# Nanobody edits against an Actinomycetes KTSC domain

The binding site on this KTSC domain-containing protein from Actinomycetes poses a mixed chemical problem. Tyrosine and proline rings offer surface for nonpolar contact, but beside them lie aspartates and backbone groups that are costly to shield from water without a polar partner. All structures here are computed, and every binding outcome is a model's prediction rather than a measurement.

Target sequence: MRRRAVESSSVRSVGWSDGTLELEYVNGYVYQYLDVPQPTFAALMAASSIGAYVNEHIKPYYDFRES

Starting nanobody: QVQLVESGGGLVQAGGSLRLSCAASGSVSSIIAVGWYRQAPGKERELVAAIRLSSGRPYYADSVKGRFTISRDNAKNTVYLQMNSLKPEDTAVYYCAARTRLTAYPYWGQGTQVTVSS

Modelled complex:
Amino acid sequence: MRRRAVESSSVRSVGWSDGTLELEYVNGYVYQYLDVPQPTFAALMAASSIGAYVNEHIKPYYDFRES
Amino acid sequence: QVQLVESGGGLVQAGGSLRLSCAASGSVSSIIAVGWYRQAPGKERELVAAIRLSSGRPYYADSVKGRFTISRDNAKNTVYLQMNSLKPEDTAVYYCAARTRLTAYPYWGQGTQVTVSS
Repeated sequence: MRRRAVESSSVRSVGWSDGTLELEYVNGYVYQYLDVPQPTFAALMAASSIGAYVNEHIKPYYDFRES
Repeated sequence: QVQLVESGGGLVQAGGSLRLSCAASGSVSSIIAVGWYRQAPGKERELVAAIRLSSGRPYYADSVKGRFTISRDNAKNTVYLQMNSLKPEDTAVYYCAARTRLTAYPYWGQGTQVTVSS
């Protein structure tokens, strides 16, 4: 999956493809969040704080796996 | 469109229990997760618990872990919040919210009052 670098203290890069949201954290871990709608990805990329958006709107609601 | 109706709120003494229900109707097949939020007077609304409907995997805020249990009945399109060992600090309006595969925003219920007396 292709990712884009983002400006965040906790997240290095973000990608989305076919409902899978992939986050590379600054500590080197890569997580895939499943069944994430495209509008949710767009809102994440537009958020004033990507890290806060992930904690409030992604982690509680979407199943995930370590990549 | 998704419509949500909460029920099960009320007045209870500290140490008591309540079970909240969130019944969903409309485009229920689009729902991917349901969360329970609460808002006390003068405070910001906070996420209390959430459940991912496909896996049944729960999420709990630290303030309620071990006391609250979220569960689902997909056949009835209903999510439950079992609240045990209630404290006066749990007093709030409780809202359920459904997140769908179609939009970034959740659909909200109208809320149910929970009041825990000392």

Numbering is sequential along each chain and follows no antibody scheme. At the start, the binder's A33, Y37, L47, A50, R52 and R99 surround target Y61, near the end of a helix. Binder L47 and Y59 rest against target P60, while binder R52 and S55 engage D63 in the following target loop. Each mutant is compared with the parent sequence, meaning the best design up to that point.

## Y59→S + R101→M

The Y59→S + R101→M mutation compromises predicted affinity for the target. In the parent, framework-proximal Y59 of CDR2 lies against target P60, and R101 of CDR3 grazes target P37. The mutant cannot be placed reliably, so its contacts are unknown. Aromatic rings pair well with proline, and serine may be too small to substitute, but either edit could be responsible.

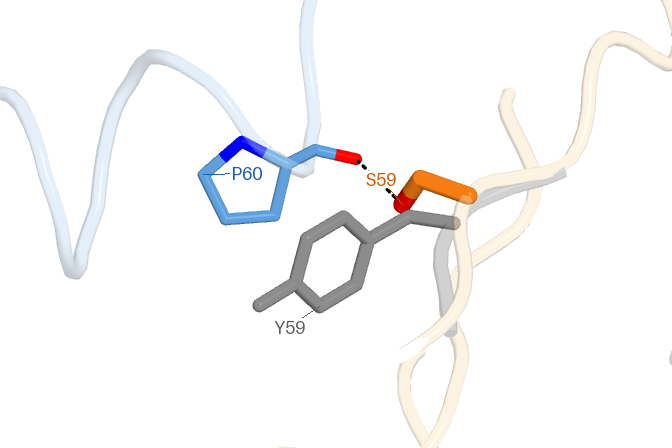
Y59→S beside target P60, with the old side chain gray, the new one orange and target residues blue. Throughout, dashed lines are the polar contacts of just the one model drawn; only those that persist from model to model count as bonds in the text.

## R57→T + Y59→D

Binding is modelled for R57→T + Y59→D, which hurts it. The binder's R57, also in CDR2, lightly touches target D63 and F64 in the parent, and the mutant has no dependable placement. Together the edits remove the ring over target P60 and make the loop more negative near an aspartate. Both effects plausibly count against it, and the parent stays.

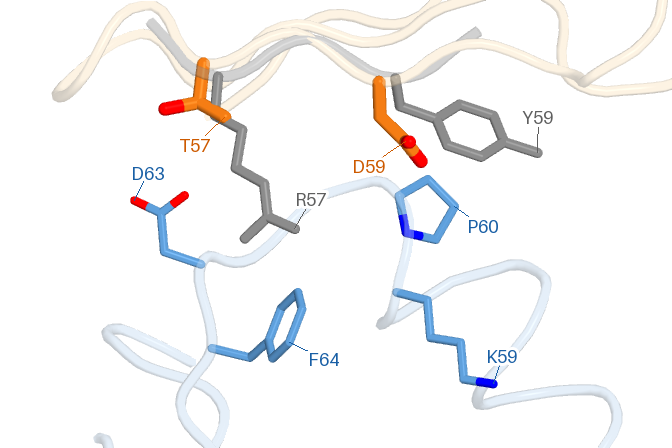
R57→T and Y59→D near target K59, P60, D63 and F64.

## R52→A + R99→K + T103→R

According to the prediction, R52→A + R99→K + T103→R makes the binder better at holding the target. In CDR2, R52 lies along target Y61, Y62 and D63 and forms a salt bridge with the last, whereas alanine only brushes Y61 and D63. In CDR3, K99 keeps the arginine's hydrogen bond to target H57 and its contact with Y61. Binder T103 skims target P39 and T40, and R103 skims only P39.

These contacts do not explain the gain, and no single edit can be credited, but the salt bridge appears dispensable. All three edits enter the parent sequence.

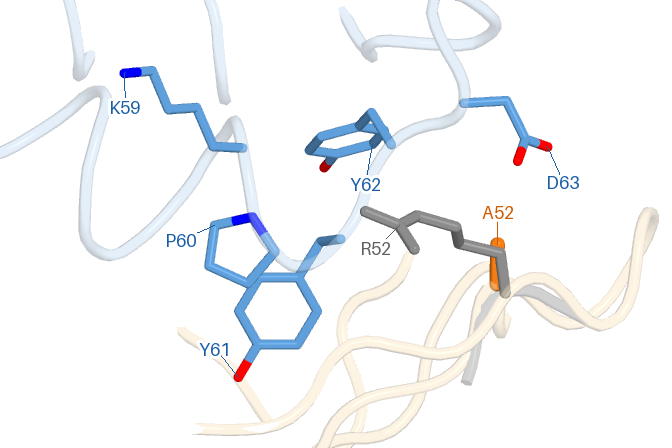
R52→A beside target Y61, Y62 and D63.

## G35→L + R57→G

Introducing G35→L + R57→G into the binder sharply lowers its predicted affinity. In the parent, G35 of CDR1 just reaches target Y61, and binder R57 now rests on target F64. No reliable complex emerges for the mutant. Leucine may crowd the tyrosine while glycine gives up the F64 contact, and neither edit is kept.

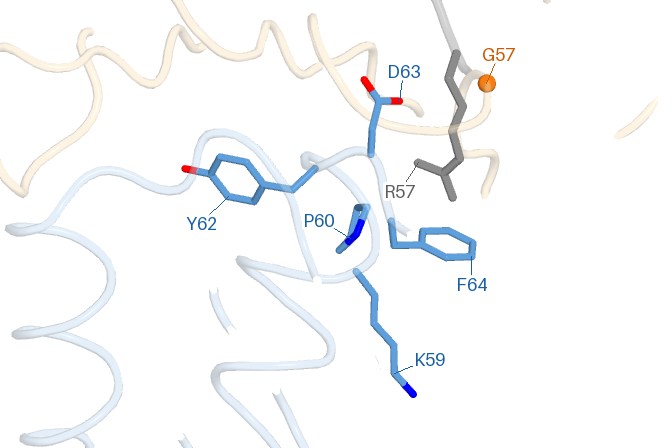
R57→G, overlaid on the parent's pose, near target Y62, D63 and F64.

## A50→S

The A50→S mutant's modelled grip on the target is looser than the parent's. The methyl group of A50, in CDR2, sits against target P60 and Y61, but the model is unsure how the serine version binds. Since the two side chains are close in size, the likely cost is a hydroxyl in a nonpolar spot. Alanine stays.

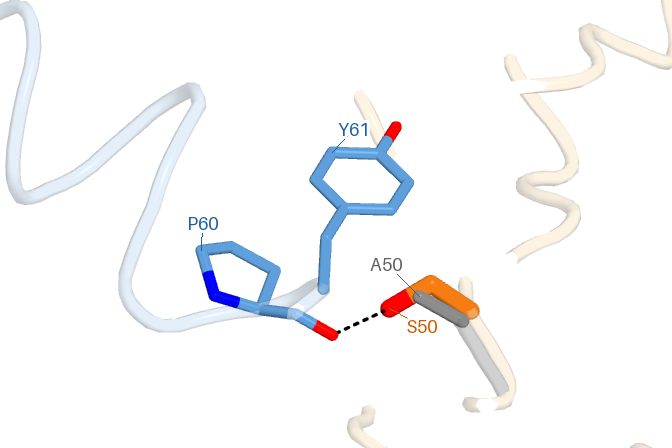
A50→S next to target P60 and Y61.

## A50→M

With A50→M in the binder, the predicted outcome for binding is a steep decline. Methionine preserves the nonpolar character that alanine presents to target P60 and Y61, yet this mutant also lacks a trustworthy placement. Taken with the serine result, this suggests a snug space with room for little more than a methyl group.

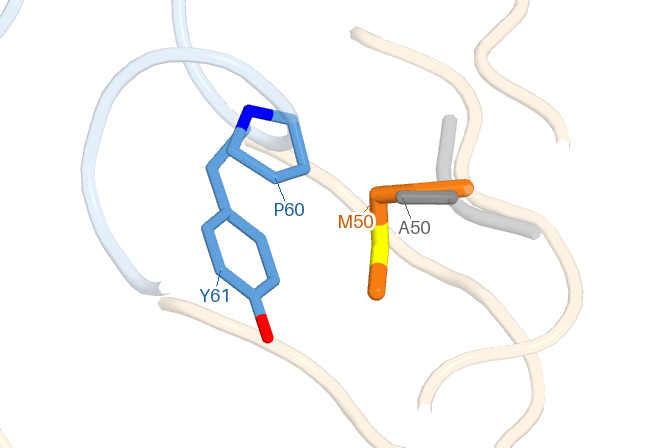
A50→M next to target P60 and Y61.

## I32→Q

The I32→Q mutation boosts predicted affinity for the target. In CDR1, isoleucine makes nonpolar contact with target P37 and Y62. Glutamine still leans on P37 and adds a hydrogen bond to the backbone of target D35. It probably suits this edge of the site because its methylene groups can meet the proline while its amide satisfies a polar group. Q32 is carried forward.

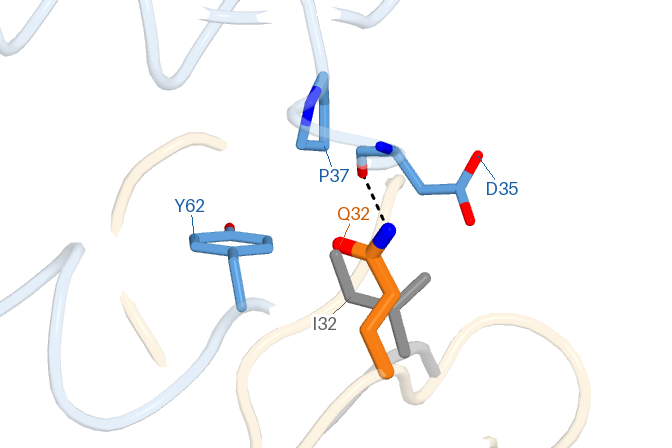
I32→Q among target D35, P37 and Y62.

## R57→H

Binding is computed for R57→H, which hurts it badly. In the current parent, binder R57 forms a salt bridge with target D63, hydrogen-bonds to the backbone of Y62 and lies against F64. Histidine retains only a faint touch on D63. This edit isolates the position, and suggests that a shorter, mostly neutral ring cannot replace arginine's reach and charge.

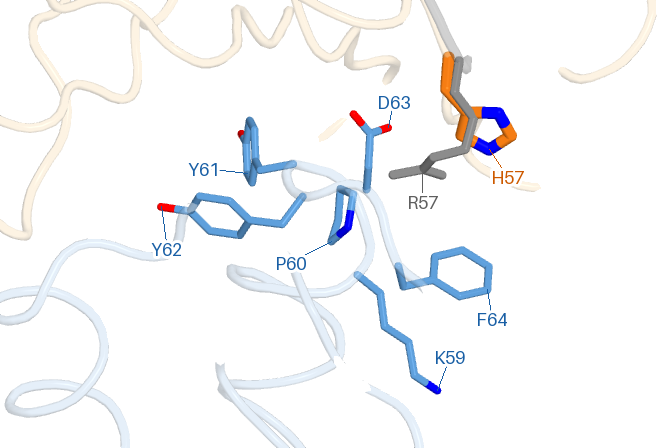
R57→H near target Y62, D63 and F64.

## R57→Y + Y59→T

According to the prediction, R57→Y + Y59→T makes the binder much worse at holding the target. The mutant's binding mode is unresolved. Tyrosine at binder position 57 cannot form the salt bridge to target D63, and threonine at 59 offers target P60 far less surface than a ring. Both may contribute, and the parent is unchanged.

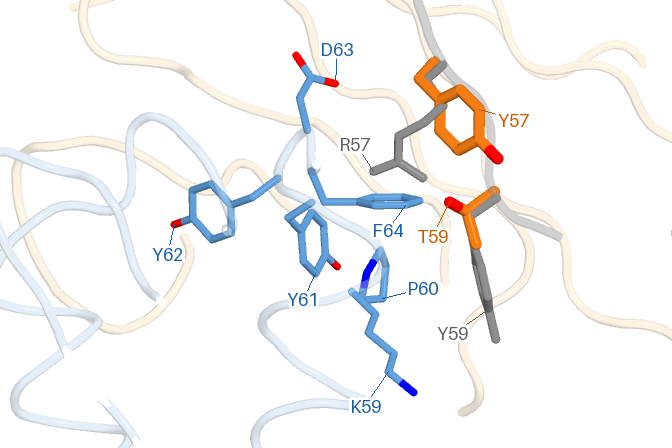
R57→Y and Y59→T near target P60, Y62, D63 and F64.

## Y105→E

Introducing Y105→E into the binder raises its predicted affinity. Neither tyrosine nor glutamate at this CDR3 position makes lasting contact with the target, so direct contacts offer no explanation. An effect on loop shape or overall charge is possible but unproven. E105 joins the parent sequence.

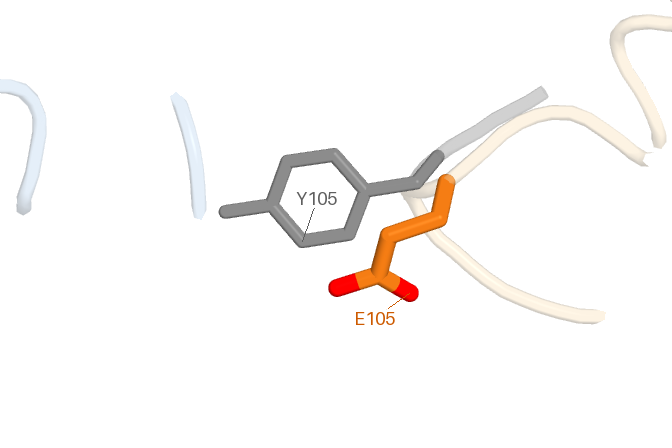
Y105→E, with no target residue close enough to be drawn.

## A33→G + A52→S

The A33→G + A52→S mutant's predicted grip on the target is tighter than before. In CDR1, glycine reduces the alanine's contact with target Y61 to a light touch. At binder position 52, serine turns a marginal contact into a hydrogen bond with target D63. Elsewhere, binder Q32 gains a hydrogen bond to target Y62 and binder R101 settles against target P37, while binder L47 loses contact with Y61.

A small hydroxyl is a natural partner for aspartate, and the missing methyl may let the interface reseat, but their shares cannot be separated. Both edits are carried forward.

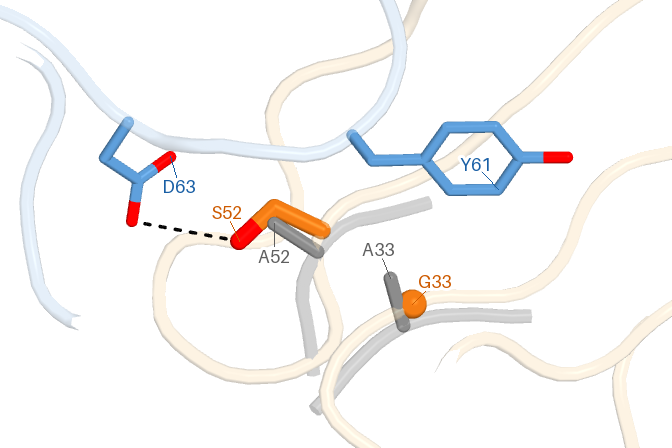
A33→G and A52→S beside target Y61 and D63.

## S52→E

The binder takes the edit S52→E, and the predicted outcome for binding is a decline. Glutamate spreads over target Y61, Y62 and D63, but it trades serine's hydrogen bond for a negative charge close to D63. Repulsion probably outweighs the extra contact, so serine stays.

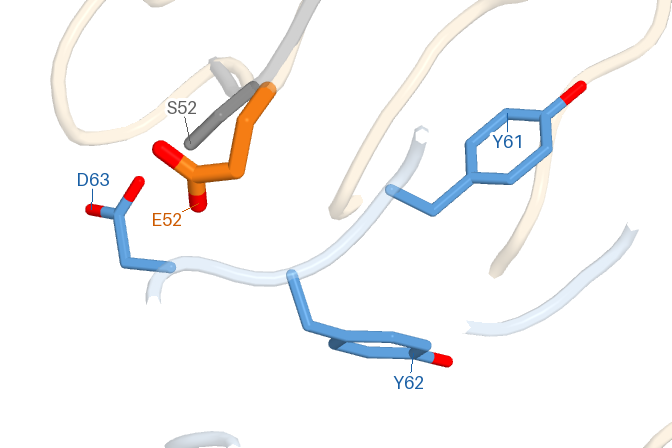
S52→E beside target Y61, Y62 and D63.

## V34→I + R57→G

The V34→I + R57→G mutation severely compromises predicted affinity. Valine and isoleucine in CDR1 both merely graze target Y61. Glycine, however, loses everything binder R57 provides: the salt bridge to target D63, the contact with F64 and hydrogen bonds to the backbone of K59 and Y62.

Binder S52 also switches from target D63 to the backbone of Y61, and binder A50 and R101 lose target P60 and P37, respectively. Given the histidine result, removing the arginine is the likelier cause, though V34→I is not tested alone.

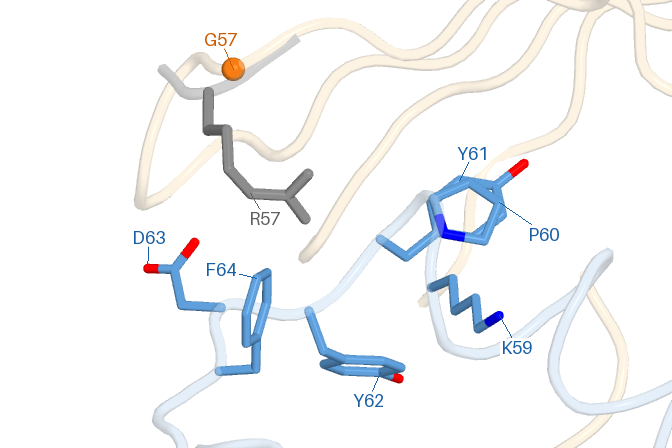
R57→G near target K59, Y62, D63 and F64.

## Q32→L + S52→L + A97→I

Binding is modelled for Q32→L + S52→L + A97→I, which hurts it greatly. The mutant has no credible placement. Leucines cannot reproduce the side-chain hydrogen bonds from binder Q32 to target D35 and Y62, or from binder S52 to target D63. A97, in CDR3, has no persistent target contact, though added bulk there could disturb the nanobody itself. The blame cannot be divided, and all three edits are dropped.

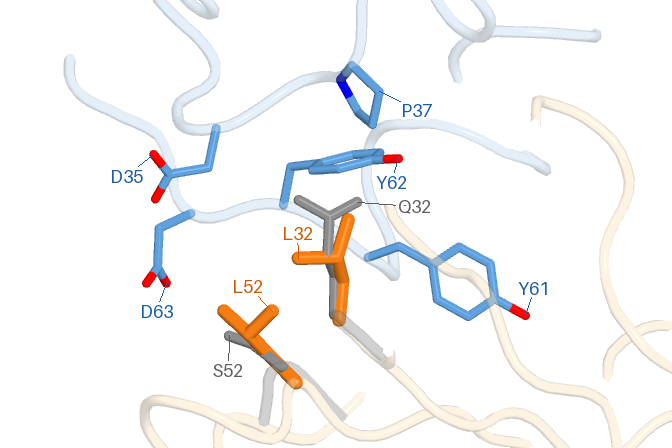
Q32→L and S52→L near target D35, P37, Y62 and D63.

## G35→S

According to the prediction, G35→S makes the binder far worse at holding the target. Where glycine only brushes target Y61, serine presses against it and forms a hydrogen bond. However, the binder's framework Y37 shifts its own hydrogen bond from Y61 to target E56, binder A50 loses Y61, and binder S52 loses its bond to target D63. Even a small side chain seems to take space that Y61 needs, so one new bond comes at the expense of the surrounding fit.

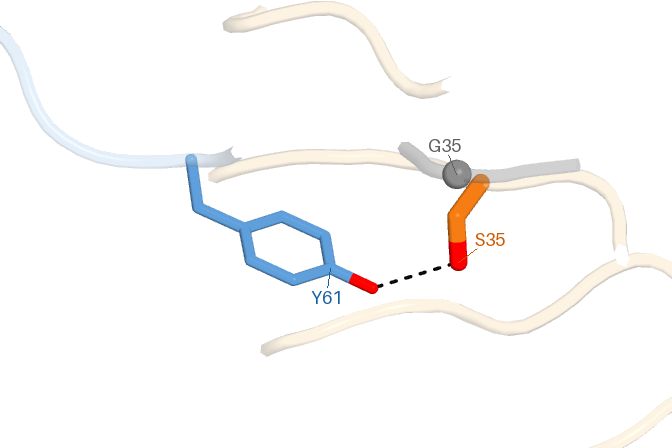
G35→S beside target Y61.

## S52→R

Introducing S52→R into the binder greatly lowers its predicted affinity. The edit restores the starting residue, which replaces serine's bond to target D63 with salt bridges to target D35 and D63 and a hydrogen bond to the Y61 backbone. Binder R101, meanwhile, loses target P37. These mostly attractive contacts do not account for so large a drop. Along with the other edits here, the result hints that small size matters more at this position than complementary charge.

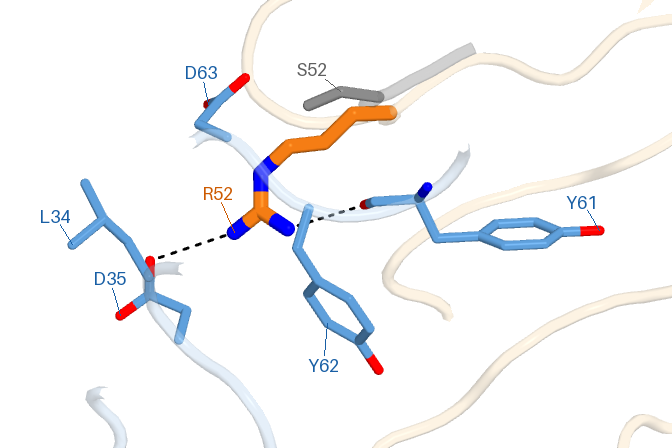
S52→R among target D35, Y61, Y62 and D63.

## G35→W + S54→R + A104→M

The G35→W + S54→R + A104→M mutant's modelled grip is far looser than the parent's. In the parent, binder G35 skims target Y61, S54 of CDR2 skims target D63, and A104 of CDR3 rests on target P39. All three grow larger, and the complex cannot be modelled with confidence. Since even serine is poorly tolerated at position 35, tryptophan is the main suspect, which leaves the other two edits unjudged.

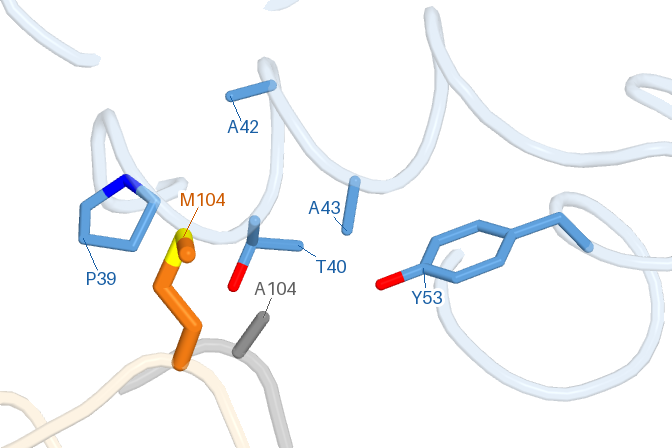
A104→M, overlaid on the parent's pose, near target P39, T40, A43 and Y53.

## The resulting design

The best design is the parent sequence established by A33→G + A52→S. Relative to the start it carries I32→Q + A33→G + R52→S + R99→K + T103→R + Y105→E. It is predicted to bind far better, and its interface is modelled with confidence.

Final sequence: QVQLVESGGGLVQAGGSLRLSCAASGSVSSIQGVGWYRQAPGKERELVAAISLSSGRPYYADSVKGRFTISRDNAKNTVYLQMNSLKPEDTAVYYCAAKTRLRAEPYWGQGTQVTVSS

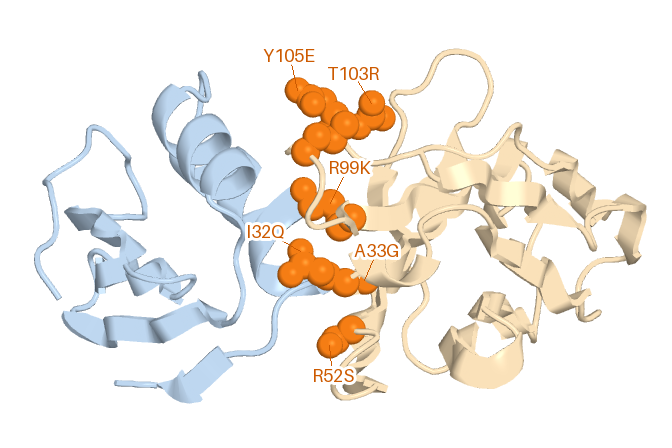
The whole final complex, with the target pale blue, the binder pale orange and side chains that differ from the start as orange spheres.

## What this target wants

The predictions favor a close fit around target P60 and Y61. The binder leaves room with G35, supplies a small nonpolar side chain with A50, and meets Y61 with a hydrogen bond from Y37 and contact from K99. Binder L47 and Y59 cover P60. Keeping the ring at 59 looks prudent, although it is only ever replaced alongside another edit.

Around target D63, the predictions favor a long, positive R57 that also reaches F64 and the nearby backbone, supported by the binder's small hydroxyls at S52 and S55. On the other flank, binder Q32 offers an amide to the target's D35 backbone and Y62, while binder R101 and A104 meet target P37 and P39. E105 is favored for reasons the contacts do not reveal.

The predictions argue against replacing binder R57, adding a side chain at 35, putting polarity or bulk at 50, and placing a long or acidic residue at 52. An added hydrogen bond or salt bridge appears worthwhile only when it leaves the neighboring fit intact.